# Shaping a minibinder against a colicin E3-like ribonuclease domain

An arginine projects from a loop at the edge of this binding site, offering hydrogen bonds and a positive charge beside a patch of leucine and valine. It belongs to the target, a bacterial colicin E3-like ribonuclease domain-containing protein, whose sequence here may cover just one domain. The binder is a helical minibinder of 71 residues. All structures and outcomes below are computed predictions, untested by experiment.

Target sequence: MAGKPIPHPSILDEFEKLGARDGVQRWRSHGGKRLYEWDALHGEVEVYDRRGNHLGALDPHTGDLIKTARKGRRIDV

Starting binder: QKVSEEELKRIYESLVRIGNSDLAEVHVRRLMRETGMSREEAIGIFIYAMNKFATPEERGKILEIIIELLQ

The two are predicted to dock like this:
Amino acid sequence: MAGKPIPHPSILDEFEKLGARDGVQRWRSHGGKRLYEWDALHGEVEVYDRRGNHLGALDPHTGDLIKTARKGRRIDV
Amino acid sequence: QKVSEEELKRIYESLVRIGNSDLAEVHVRRLMRETGMSREEAIGIFIYAMNKFATPEERGKILEIIIELLQ
């Protein structure tokens, strides 16, 4: 298996699905201020601001913050 | 107590660090589902967390989230 599957249910069920970018599934919050990606390696939800800057990682089941922002980590928006 | 201090702090940190009203709604719905508390009680958890943990700068952000949840 190439990585951990997205759990169902998960917090991602609440967000707008945008589809894959470079093989990584992406979602957007209502209002567009947050982007979320599934991190199949760690089984975590990575969160970015609307400019693509990393803000941290969330537990896919609870939405709890499990990792803080990693400096320099970005995605294309 | 339906929510431990540790869980309360984790919820608070998610909201203050990276959250918005969308993530707050996720926590509200999860709390209601898992504990049976009302929506009002769940929002009260955020008010309690704000009073317990927030700096002056963080208070404004949390208040904005709470106002949005009440609409």

The arginine is the target's R34, and it initially hydrogen-bonds with the backbone of binder residues I18 and G19. The binder's helix 1 runs past target D64 and L65, while helix 2 meets target I11, E14, F15, H30 and T62. Each variant is made from the best design so far and compared with it.

## The tip of helix 1 and the following loop

What happens when the binder's I18, at the end of helix 1, is shortened by I18V?

Result: predicted binding is improved, and V18 is carried forward. Isoleucine lies against the target's V47, L55, L58 and L65. Valine keeps L55, L65 and the backbone hydrogen bond to target R34. Both side chains are branched and nonpolar, as suits this patch, and the shorter contact list does not explain the gain.

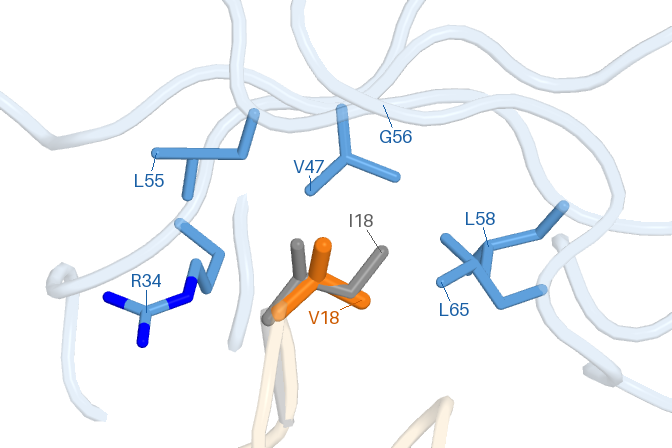
I18V among target R34, V47, L55, L58 and L65, with the old side chain gray, the new one orange and target residues blue, as in all close-ups. These views use one predicted model apiece and draw its polar contacts as dashes; the text counts only contacts that most of the models share.

How does the binder's loop respond to N20D, which exchanges an amide for an acid?

Result: a large predicted gain, so D20 joins the best design so far. Asparagine rests against the target's R34, whereas aspartate hydrogen-bonds to target S29. The binder's V18 also regains target L58. A carboxylate is a good hydrogen-bond acceptor, and its negative charge probably suits a loop bearing the target's K33 and R34.

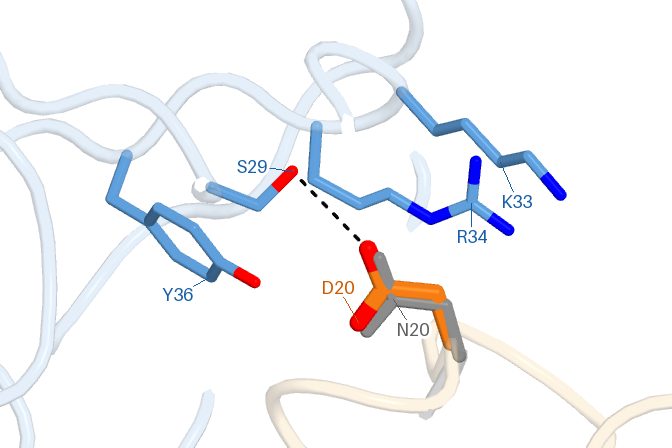
N20D beside target S29, K33, R34 and Y36.

What follows from pairing V18S with E40A in the binder's helix 3?

Result: predicted binding is greatly reduced, and the pair is dropped. Valine had covered the target's V47, L55, L58 and L65, but the variant cannot be placed on the target with confidence. E40 had no consistent contact, so a small polar serine on the nonpolar patch is the likelier cause, although the two replacements are not separated.

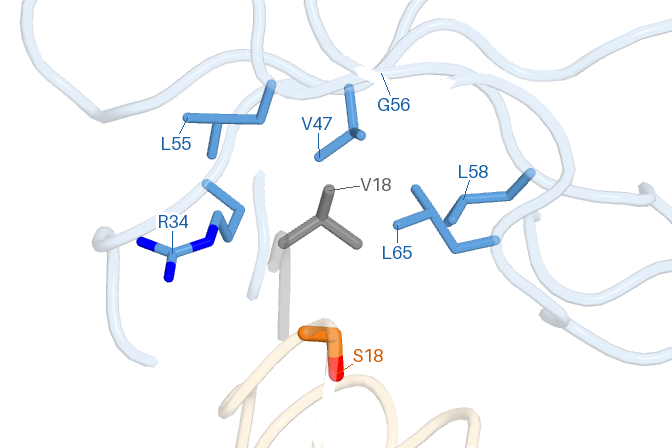
V18S with target R34, V47, L55, L58 and L65.

## Along helix 1 and out to helices 3 and 4

What does an acid do midway along the binder's helix 1, in S14D?

Result: a large predicted loss, and S14 stays. Serine sits against the target's D64 and L65. Aspartate adds a hydrogen bond to the L65 backbone but brings its negative charge close to D64, and repulsion plausibly outweighs the new bond. Binder R10 also loses its packing against target D64, V18 leaves target L58, and D22 gives up a hydrogen bond to the target's G31 backbone.

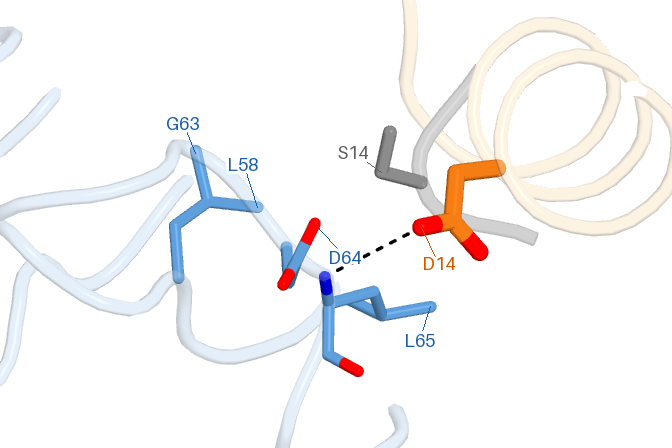
S14D near target L58, G63, D64 and L65.

Does the length of an acid in the binder's helix 4 matter, as in E68D?

Result: predicted binding is unchanged, and E68 is retained. Glutamate forms a salt bridge with the target's K33, while the shorter aspartate makes no lasting contact. The bridge seems to contribute little, as is common for charge pairs exposed to water.

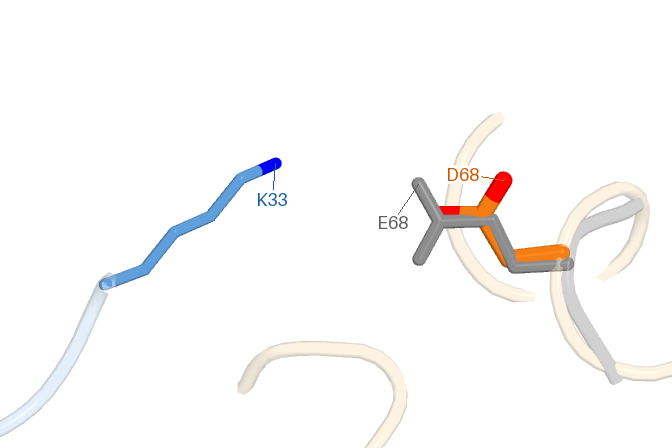
E68D and the target's K33.

What is the effect of R17A, which trims a long, charged side chain from the binder's helix 1?

Result: a predicted gain, and A17 is adopted. Arginine and alanine both touch the target's L65, so a methyl group suffices for that contact. Nearby, binder D20 gains a hydrogen bond to target Y36, and V18 trades target L55 and L65 for R34, while G19 loses its backbone bond to R34. Removing bulk may let this end of the helix settle differently, though the mixed changes point to no single cause.

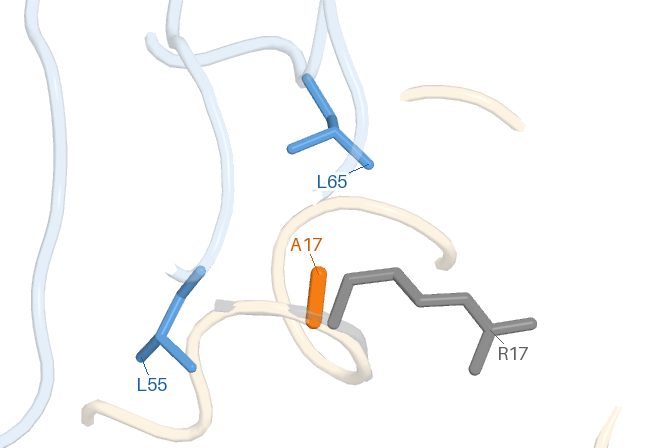
R17A next to target L55 and L65.

What comes of reversing a charge on the binder's helix 3 with E40K?

Result: predicted binding stays level, and the replacement is not kept. Neither glutamate nor lysine makes a consistent contact with the target, which presumably leaves it indifferent to the charge here.

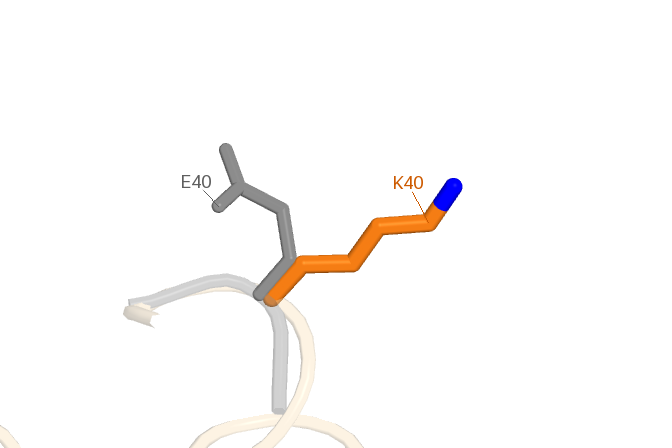
E40K, with no target residue close enough to be drawn.

How does E64Q, which neutralizes an acid in the binder's helix 4, compare?

Result: there is no real predicted change, so E64 remains. Glutamate only grazes the target's K33, and glutamine has no regular partner. So marginal a contact apparently costs little to lose.

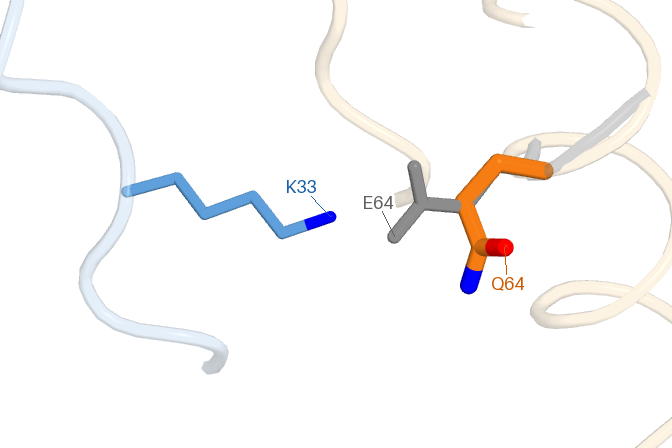
E64Q and the target's K33.

What about the same replacement one turn further along the binder's helix, E68Q?

Result: predicted binding is again unchanged, and E68 stays. Glutamine has the length of glutamate without its charge, and the salt bridge to target K33 fades to a light touch. Binder D22 also loses contact with target F15. As with aspartate, giving up the bridge has no evident cost.

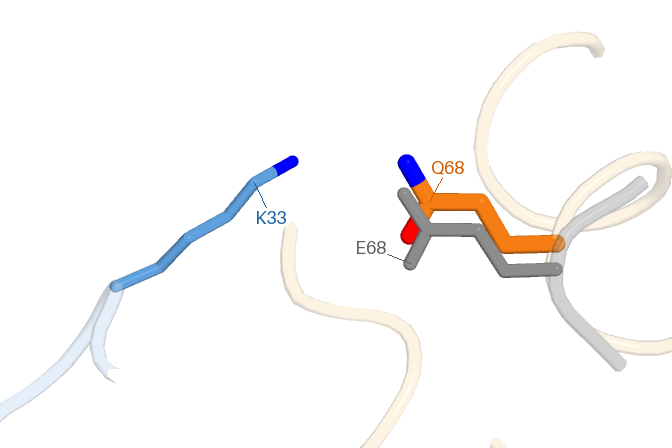
E68Q beside the target's K33.

## Charged flanks and the center of the site

What happens when R10K in the binder's helix 1 is combined with R30Y in helix 2?

Result: predicted binding is reduced, and both arginines are retained. Each forms a salt bridge with the target's D64, and R30 also hydrogen-bonds to the backbone of target T62. Lysine still touches D64 and tyrosine still touches T62, but those polar links disappear. Arginine's broad, charged tip probably suits this loop better, though the loss cannot be assigned to either replacement alone.

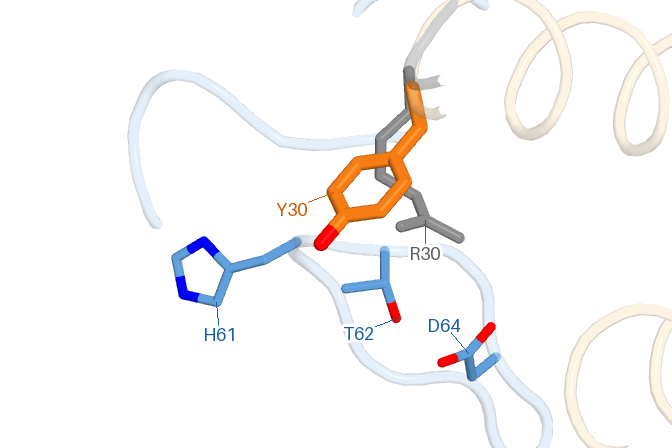
R30Y near target H61, T62 and D64.

How does the binder fare with V18E and E68D together?

Result: a large predicted loss, and neither is kept. No reliable arrangement of the complex emerges, where previously V18 nestled against target R34, V47 and L58, and E68 paired with target K33. Since E68D alone was neutral in an earlier design, V18E is the probable cause. Burying a charge against nonpolar side chains is usually costly.

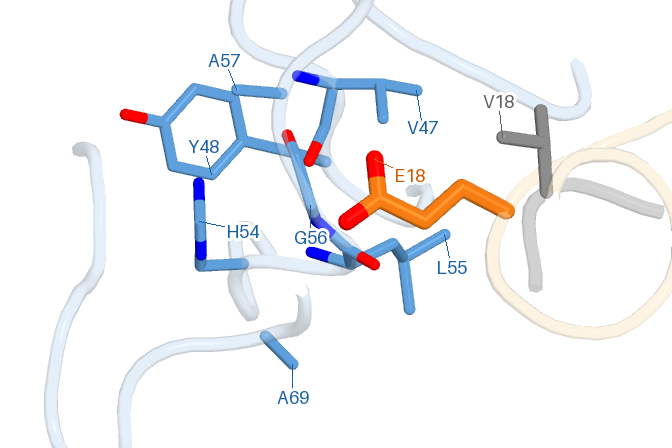
V18E laid onto the earlier design's pose, near target V47, Y48, H54, L55 and A57.

What does an aromatic ring do in the binder's loop, in D20Y?

Result: predicted binding falls sharply, so D20 stays. Aspartate hydrogen-bonds to the target's S29 and Y36 while lying against R34. With tyrosine, the binder's placement becomes too uncertain to read new contacts. The ring lacks the charge and is probably too bulky for this polar niche.

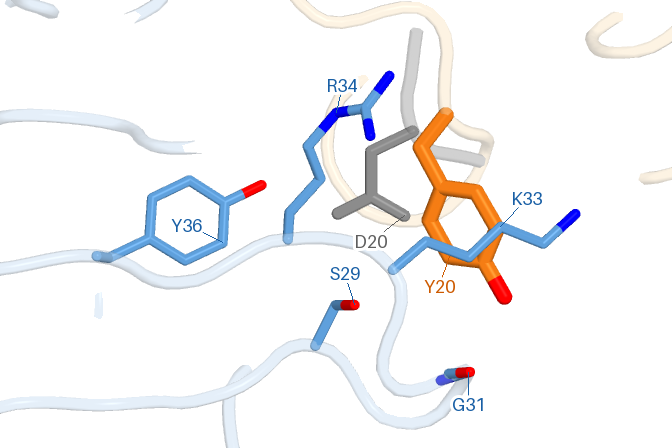
D20Y among target S29, G31, K33, R34 and Y36.

What does E68D do by itself, now that the binder carries A17?

Result: predicted binding is unchanged, and E68 is left in place. The salt bridge to target K33 disappears again, while binder G19 picks up a backbone hydrogen bond with K33. This supports the inference that V18E caused the loss when the two were paired.

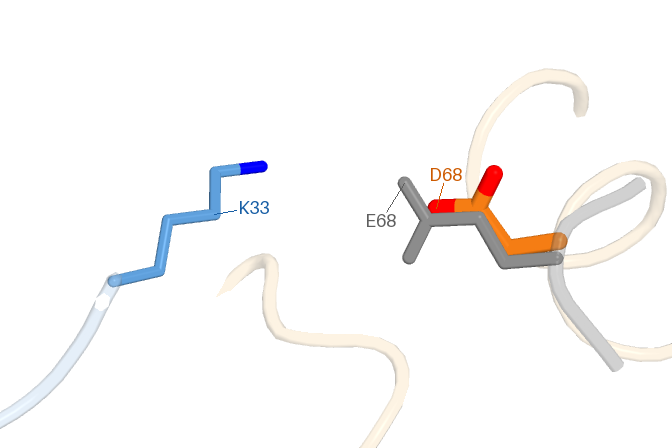
E68D with the target's K33.

## Facing the target's loop from T62 to L65

What follows when leucine enters the binder's helices 1 and 2, through A17L and H27L?

Result: a large predicted loss, and the pair is discarded. L17 touches target L65 just as alanine does. L27 stays against target G63 but cannot make histidine's hydrogen bond to its backbone. Binder S14 exchanges its packing against target D64 and L65 for hydrogen bonds to the G63 and L65 backbone. The leucines may fit awkwardly against this loop, but the contacts do not show which is responsible.

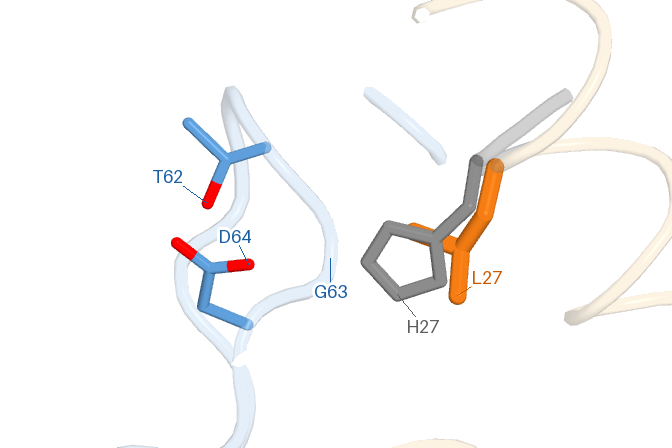
H27L beside target T62, G63 and D64.

How does I11F, a larger nonpolar side chain in the binder's helix 1, compare?

Result: predicted binding is reduced, so the binder keeps I11. Both isoleucine and phenylalanine merely brush the target's D64, and the contacts leave the loss unexplained. The ring might disturb packing between the binder's own helices.

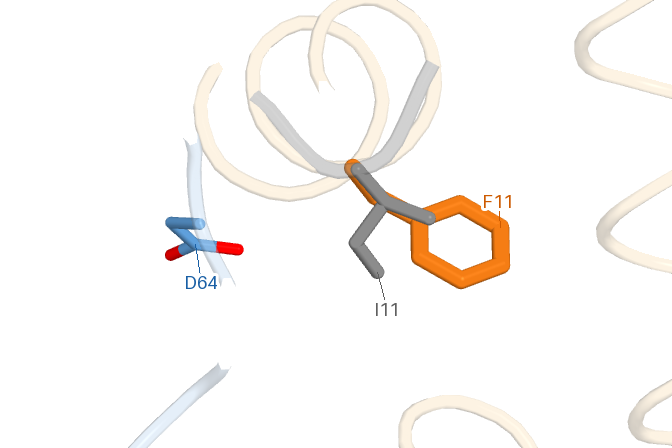
I11F and the target's D64.

What do two small branched residues do in the binder, with S14T and H27V?

Result: predicted binding is improved, and both are carried forward. Where serine rests against target D64 and L65, threonine hydrogen-bonds to the L65 backbone, without the charge that aspartate brought. Valine gives up histidine's bond to target G63 and only skims T62, so that bond appears dispensable. Binder G19 regains its backbone bond to target R34 and L23 meets target F15, while V18 loses its packing against R34 and D22 leaves F15. Neither replacement can be credited alone.

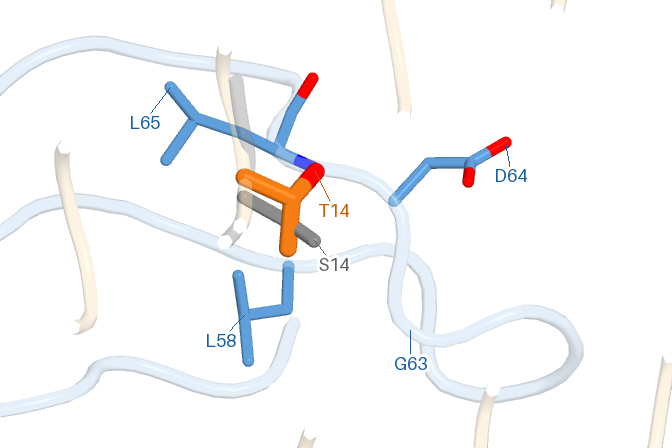
S14T near target L58, G63, D64 and L65.

## The binder's loop and helix 2

What is the outcome of placing tryptophan in the binder's loop, with D20W?

Result: a large predicted loss, and D20 is retained. As with tyrosine, no dependable model of the complex is found. Tryptophan cannot reproduce the carboxylate's hydrogen bonds to target S29 and Y36, which suggests that the space beside target R34 suits a compact acid.

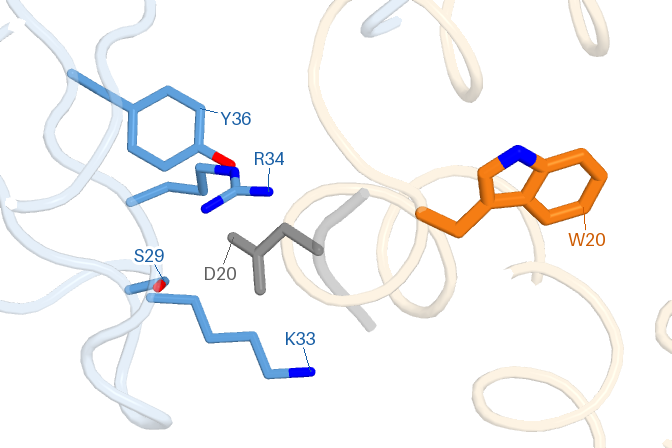
D20W laid onto the earlier design's pose, with target S29, K33, R34 and Y36.

What happens when the binder's helix 2 carries both D22E and R30M?

Result: predicted binding is much reduced, and both are set aside. Glutamate preserves aspartate's contacts with target S29, H30 and G31. Methionine touches target T62 but loses arginine's hydrogen bond to that backbone and its salt bridge to target D64, an acid that binder E7 now approaches. Binder D20 also loses its bonds to target S29 and Y36, and L23 leaves target F15. The longer acid may displace the loop, the missing arginine may matter, or both.

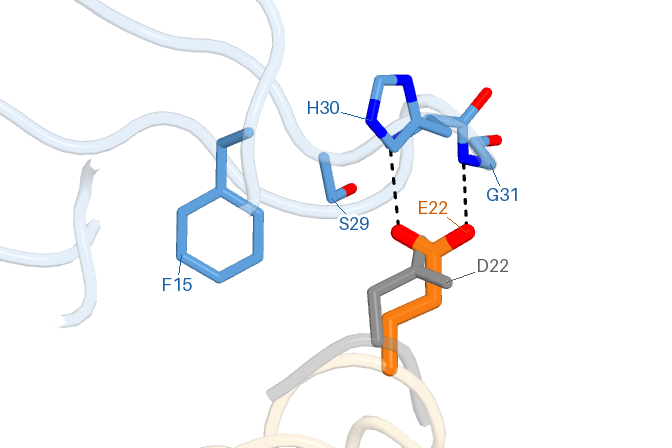
D22E among target F15, S29, H30 and G31.

How do two conservative replacements in the binder, V18I and R29K, compare?

Result: predicted binding is essentially unchanged, and neither is adopted. Isoleucine keeps valine's links to target R34 and V47 and also reaches L55 and L58. Lysine maintains arginine's salt bridge with target E14. The extra contacts bring no net gain, although opposing effects of the two replacements cannot be excluded.

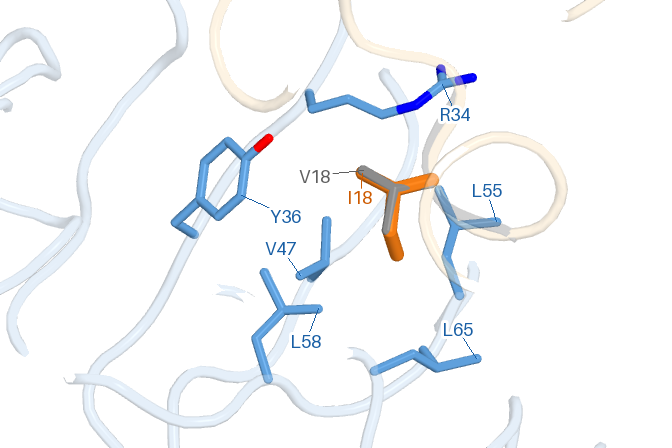
V18I with target R34, Y36, V47, L55, L58 and L65.

## What this target wants from a binder

The best design overall carries S14T, R17A, I18V, N20D and H27V. Its predicted binding is far better than that of the starting binder, and its interface is modelled with confidence.

Final binder: QKVSEEELKRIYETLVAVGDSDLAEVVVRRLMRETGMSREEAIGIFIYAMNKFATPEERGKILEIIIELLQ

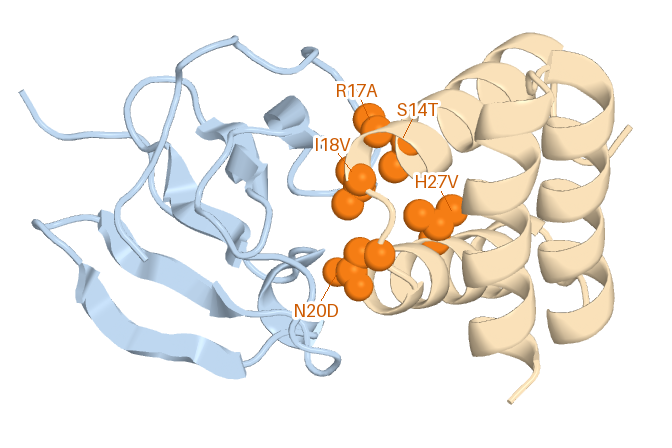
The final complex, with the target pale blue, the binder pale orange and the side chains that differ from the start as orange spheres.

The predictions favor a binder centered on the end of helix 1 and the following loop. Position 18 suits a branched nonpolar side chain near target V47, with the backbone of residues 18 and 19 bonding to target R34. Position 20 favors aspartate, facing target S29 and Y36. Alanine suits position 17, and the favored pairing at 14 and 27 is threonine with valine.

Around this center, the best models keep binder R10 and R30 paired with target D64, and binder D22 bonded to the backbone of target H30 and G31, though these positions were only changed in pairs. Binder L23 and V26, never varied, cover the target's I11, F15 and L58, and either arginine or lysine at position 29 reaches target E14. Binder positions 40, 64 and 68 tolerate the replacements tried.

The predictions argue against an acid at binder position 14, aromatic rings at 11 or 20, leucines at 17 and 27 together, and probably any polar or charged side chain at 18.